Mutating a minibinder against a germin-like protein

The target is germin-like protein subfamily 1 member 16, from vascular plants.

Target sequence: MVPCGANLPQTHPRASEMLTLISGGSLQFGFVDTQGQAFIDILHPGDVTIVPRGKLHFELNVGNEEANYISALNSQNPGVVTSSVSILTLPLRSVATAFNITQQAVKKLDSTIYASATGLKKTSKSGCVPGRDITVDF

Starting 65-residue binder: LSAAEVAAIKKAQIPILDEVDRIQDAHDPSKSFHVRITRNFEYEIEDGGERKIVPIRLSGDLYLN

In silico complex, binder last:
Amino acid sequence: MVPCGANLPQTHPRASEMLTLISGGSLQFGFVDTQGQAFIDILHPGDVTIVPRGKLHFELNVGNEEANYISALNSQNPGVVTSSVSILTLPLRSVATAFNITQQAVKKLDSTIYASATGLKKTSKSGCVPGRDITVDF
Amino acid sequence: LSAAEVAAIKKAQIPILDEVDRIQDAHDPSKSFHVRITRNFEYEIEDGGERKIVPIRLSGDLYLN
Repeated sequence: MVPCGANLPQTHPRASEMLTLISGGSLQFGFVDTQGQAFIDILHPGDVTIVPRGKLHFELNVGNEEANYISALNSQNPGVVTSSVSILTLPLRSVATAFNITQQAVKKLDSTIYASATGLKKTSKSGCVPGRDITVDF
Repeated sequence: LSAAEVAAIKKAQIPILDEVDRIQDAHDPSKSFHVRITRNFEYEIEDGGERKIVPIRLSGDLYLN
């Protein structure tokens, strides 16, 4: 994963995931539990993070170096639900109600999101600067 | 890392994940749970026709609601 590269918020419905950071300075990783509490951390080489089965999680390389990690899933068919894409497939008025925004705003958001959850390169719009924001950002 | 090294690390991670599933299935969701997991293992690889033993240390946190 290149600096400021990301994996979008996603779930694996049928597996737990273990990610081991092998090299690279700082990988931001997080998941959200069933009560809506976020567990966000910055991983360093040798660190392992564990996503319990079905939990929403994400990754962002906030370091100056390429992050090399190993991810394992304990199913040959873990599934992937990319949360941003999946939400925006729902009826327009339902999405607009859920976020308390206009239907026009939902359409604009839908036109700009990534279609894939993994391996995203940084874009100029993200505001991410390699090695600048290496702490957890709430 | 080579493809063989990656495969070995993934193989070592699977029993840990199966234990995570057992803990999650038995966990009382009204209680918070935290444990830090550290595992050490060695993997034998071929590098340039030579067998090599690679030590690997894994350390991470498990949080359950």

All structures and binding outcomes here are computer predictions, not measurements.

Round 1. What is the expected affinity change for Asp21→Asn in the binder's first helix?

Result: None to speak of, so the starting design remains the parent sequence, the best so far. Asp21 hydrogen-bonds to target Ser16 and Asn74 and forms a salt bridge with target Arg53. Asn keeps only the Ser16 bond, suggesting the charge is dispensable.

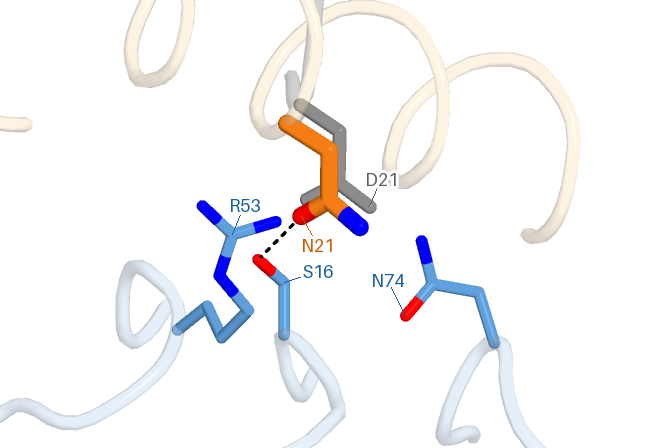
Asp21→Asn by target Ser16, Arg53 and Asn74, with the old side chain gray, the new one orange and target residues blue. The close-ups each come from a single predicted structure, whose polar contacts are dashed; the text counts only contacts that most of the models share.

Round 2. True or false: Gln13→Met is predicted to outperform the parent sequence in binding.

Result: True, and it carries forward. In the same helix, Gln13 touches target Met18 and Ala72 and hydrogen-bonds to Thr20. Met gives up that bond but packs against all three, plus Leu19, Ile70 and Ser71. A flexible, nonpolar chain seems to suit these largely hydrophobic strands.

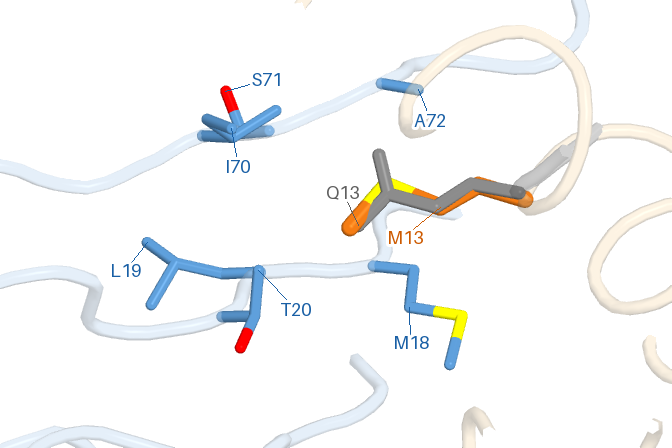
Gln13→Met with target Met18, Leu19, Thr20, Ile70, Ser71 and Ala72.

Round 3. In predicted binding, is Val20→Asn an improvement or a regression?

Result: A large regression. Val20, also in the first helix, rests against target Ile50, while Asn only grazes Ser16, Ile50 and Pro52. Binder Met13 loses some packing too. A polar amide is probably a poor partner for isoleucine's hydrocarbon surface.

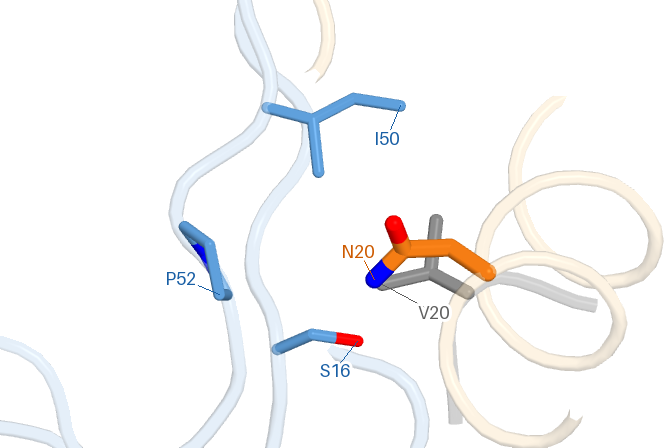
Val20→Asn near target Ser16, Ile50 and Pro52.

Round 4. Is Leu64→Asn predicted to undermine what the parent sequence does well?

Result: Yes, it does. Leu64, in the binder's second strand, covers target Pro52, whereas Asn just brushes Lys55. Neighboring binder Asn65 also loses a hydrogen bond to target Asp33. The nonpolar contact may help hold this tail in place.

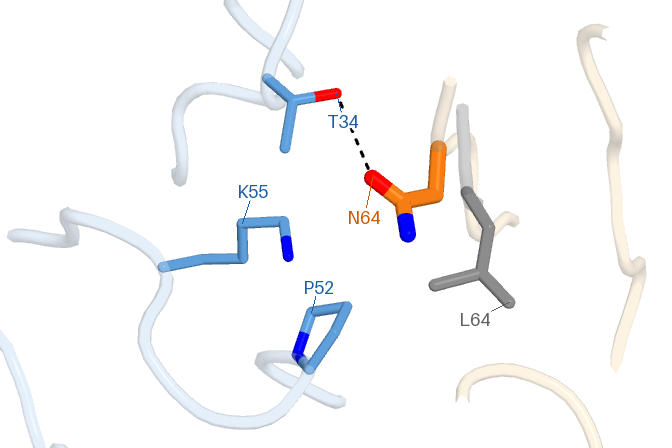
Leu64→Asn near target Thr34, Pro52 and Lys55.

Round 5. Would Asp21→Phe hurt the binder's modelled grip?

Result: Yes, badly. No reliable bound arrangement emerges, so there are no new contacts to read. Since Asn is tolerated here, the likely trouble is a bulky, nonpolar ring among target Ser16, Arg53 and Asn74, rather than the lost charge.

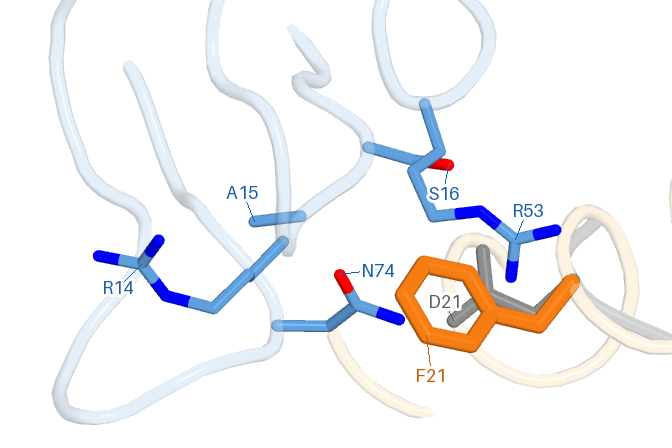
Asp21→Phe with target Arg14, Ala15, Ser16, Arg53 and Asn74.

Round 6. What is the expected affinity change for Glu5→Val?

Result: An increase, and Val5 joins the parent sequence. Neither side chain, near the start of the first helix, keeps steady contact with the target, so the contacts don't explain the gain.

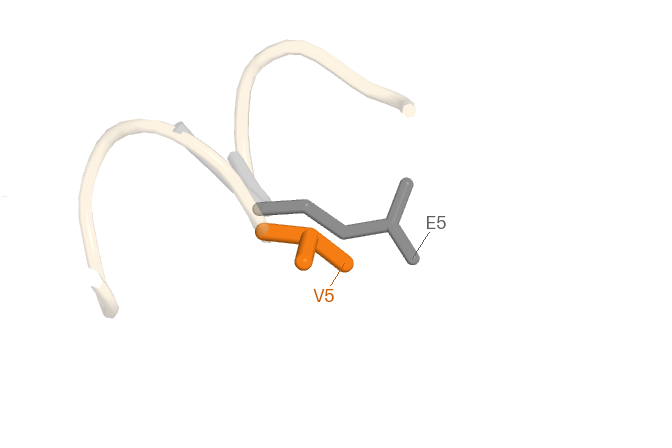
Glu5→Val, with no target residue close enough to draw.

Round 7. True or false: combining Leu1→Met, Ile9→Thr, Leu58→Val and Leu62→Val should improve predicted binding.

Result: False, it underperforms by a wide margin. Binder positions 1, 9 and 58 still meet target Ile22, Ile70 and Met18, respectively, and Val62 now packs against Ile50, which Leu only skimmed. Binder Asn65 loses a backbone hydrogen bond to target Thr34. Smaller side chains may fill the interface less well, but no single mutation can be blamed.

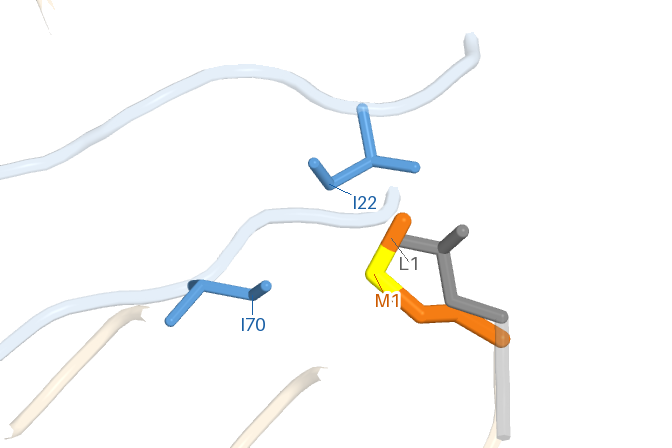
Leu1→Met with target Ile22 and Ile70.

Round 8. In modelled binding, do Lys10→Tyr, Ile14→Phe, Ile16→Val and Leu62→Gln add up to an improvement or a regression?

Result: A severe regression, with no trustworthy placement of the binder. In the parent sequence, helix residues Lys10, Ile14 and Ile16 lie against target Ile70, Asn74 and Met18, respectively, while Leu62 is peripheral. Two new aromatic rings could crowd the helix face, though the four effects cannot be separated.

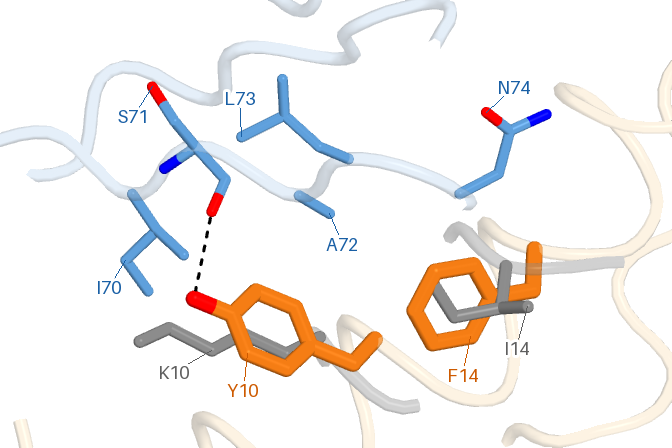
Lys10→Tyr and Ile14→Phe along target Ile70 through Asn74.

Round 9. Does Val6→Thr undermine the parent sequence's predicted binding?

Result: No, it keeps pace, though it is not adopted here. Both side chains pack from the first helix onto target Ile70. Thr has nearly the same branched shape as Val, which may be all this contact needs.

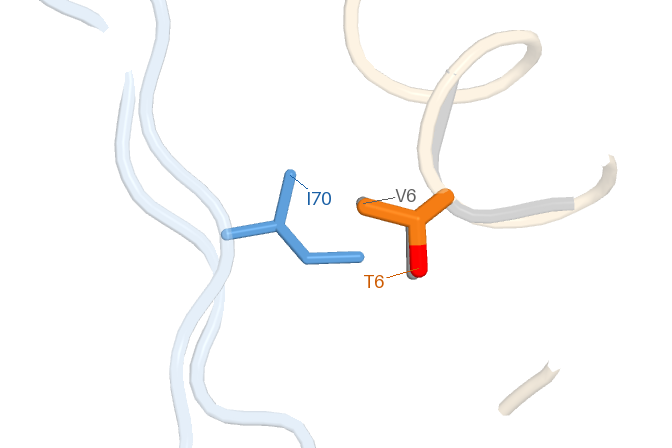
Val6→Thr beside target Ile70.

Round 10. Would Phe33→Tyr be expected to hurt the binder's grip?

Result: Yes, greatly. Neither ring, in the binder's first strand, steadily touches the target, although binder Asn65 loses its backbone hydrogen bond to target Thr34. The added hydroxyl might disturb the binder's own packing, but the contacts offer little explanation.

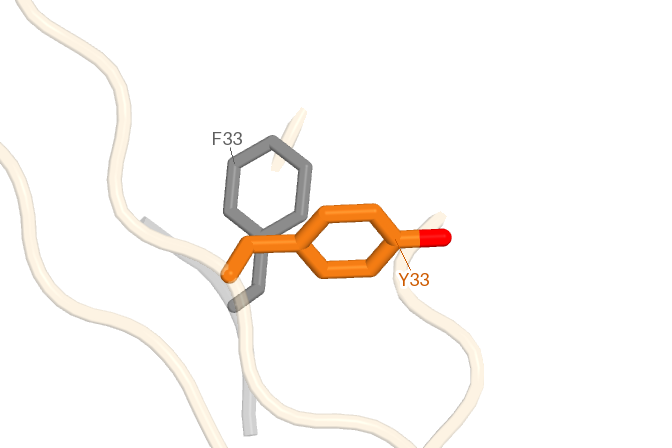
Phe33→Tyr, with no target residue within drawing range.

Round 11. What is the expected affinity change for Val6→Thr, Asn40→Ser, Gly48→Asp and Gly60→Ala together?

Result: An increase, and all four enter the parent sequence. Thr6 still meets target Ile70 and made no difference alone. Binder positions 40 and 48 have no lasting target contact before or after. In the second strand, Ala60 packs against target Val48 and Ile50, which Gly hardly reached. Its methyl group plausibly fills a hydrophobic gap, but it is never tested alone.

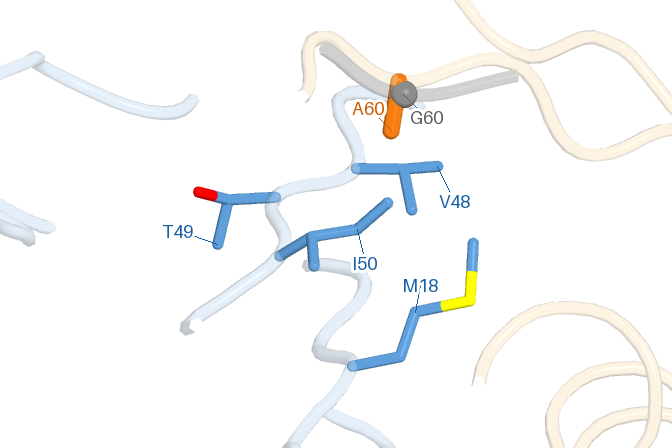
Gly60→Ala with target Met18, Val48, Thr49 and Ile50.

Round 12. True or false: Leu17→Met is predicted to bind better than the parent sequence.

Result: False, it does far worse. From the first helix, Leu17 packs against target Ser16, Glu17, Met18, Leu73 and Asn74. Met keeps these and adds Ala72, but loses a backbone hydrogen bond to Asn74, while binder Met13 and Ala60 shed contacts. Leucine's branched shape may seat the helix more precisely.

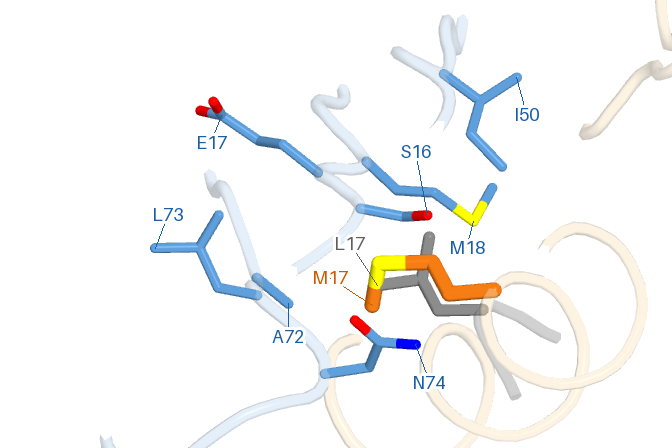
Leu17→Met among target Ser16, Glu17, Met18, Ala72, Leu73 and Asn74.

Round 13. For predicted binding, is Leu1→Pro an improvement or a regression?

Result: Neither; it performs on par, and Leu stays. Both residues lean on target Ile22. At the very start of the chain, proline can presumably offer a nonpolar surface without breaking the helix.

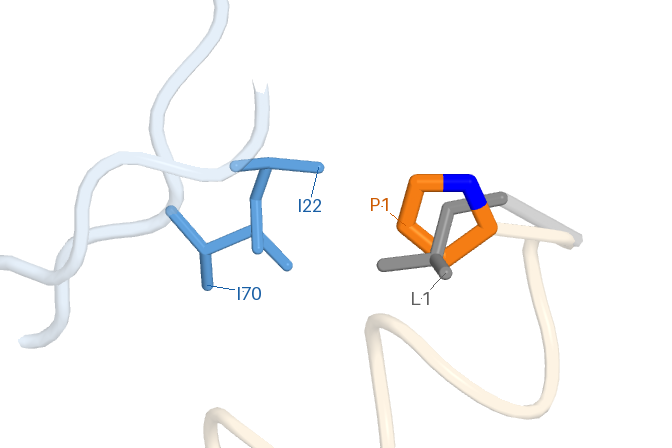
Leu1→Pro near target Ile22 and Ile70.

Round 14. Is Met13→Phe expected to undermine the parent sequence's binding?

Result: Yes, severely. Phe retains target Met18, Thr20 and Ala72 but loses Leu19, Ile70 and Ser71, and binder Ala60 parts from target Val48. Hydrophobicity alone seems insufficient, as a rigid ring probably cannot follow this surface the way Met does.

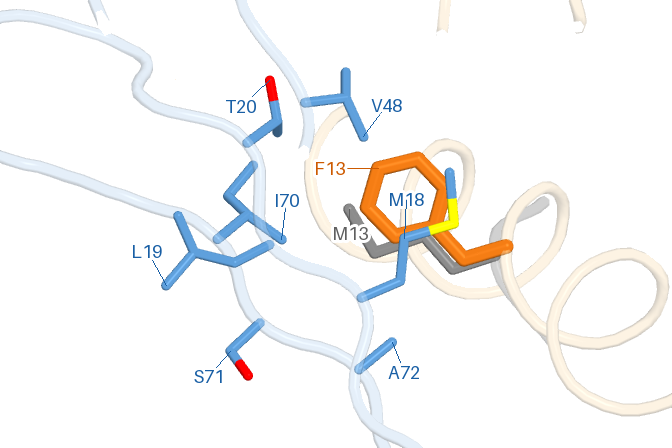
Met13→Phe with target Met18 through Thr20 and Ile70 through Ala72.

Round 15. Would Asp18→Asn hurt the modelled grip?

Result: No, binding should hold steady, and the parent sequence keeps Asp. Either side chain hydrogen-bonds from the first helix to target Asn74, an interaction that needs no charge.

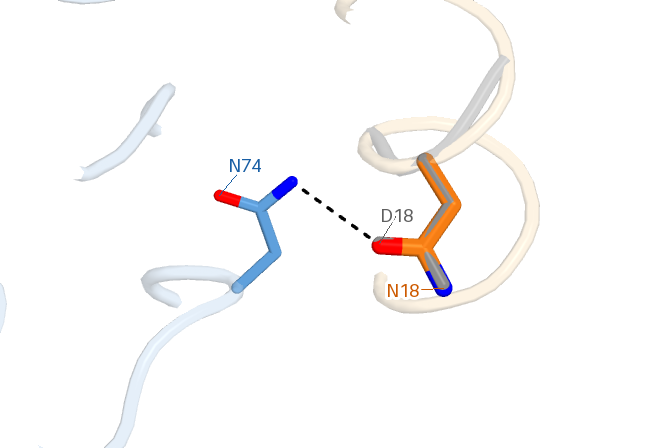
Asp18→Asn beside target Asn74.

Round 16. What is the expected affinity change for Tyr63→Met?

Result: A large decrease. Tyr63, in the second strand, packs against target Phe39, and so does Met. The contact survives, but a thin chain may be a poor substitute for a broad ring against an aromatic partner.

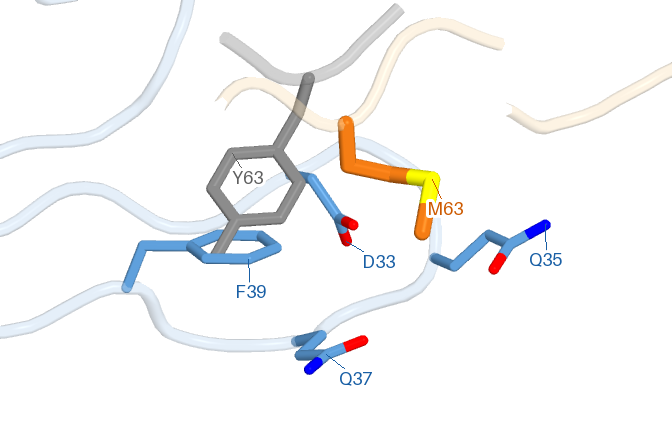
Tyr63→Met near target Asp33, Gln35, Gln37 and Phe39, with the old binder overlaid on the new pose.

The best design is the one from round 11, carrying Glu5→Val, Val6→Thr, Gln13→Met, Asn40→Ser, Gly48→Asp and Gly60→Ala. It is predicted to bind far better than the starting design, with a confidently modelled interface.

Final sequence: LSAAVTAAIKKAMIPILDEVDRIQDAHDPSKSFHVRITRSFEYEIEDDGERKIVPIRLSADLYLN

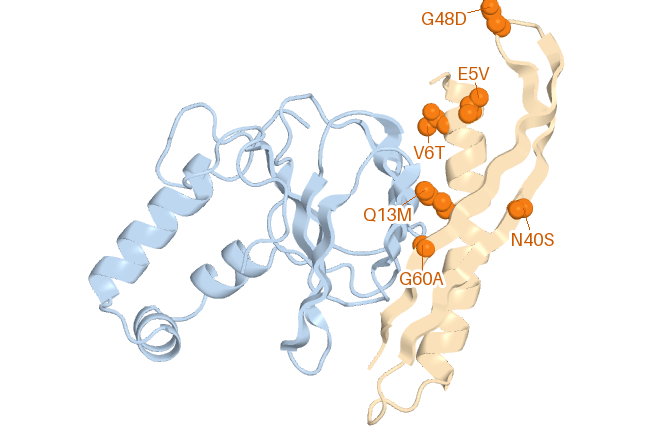
The final complex, with the target pale blue, the binder pale orange and mutated side chains as orange spheres.

For this target, the predictions favor a helix with well-fitted nonpolar side chains: flexible Met13 across target Met18, Ile70 and Ala72, branched Leu17 by target Met18 and Leu73, and Val20 on target Ile50. Toward target Ser16, Arg53 and Asn74, they favor small polar groups, with Asp or Asn serving at binder positions 18 and 21. On the binder's second strand, they favor aromatic Tyr63 against target Phe39, Leu64 over target Pro52 and, less certainly, Ala60 against target Val48 and Ile50.

Binder positions 1 and 6 tolerate some change, and away from the interface the predictions prefer Val5 and Phe33. They argue against Phe at binder position 13 or 21, Asn at 20 or 64, and Met at 17 or 63.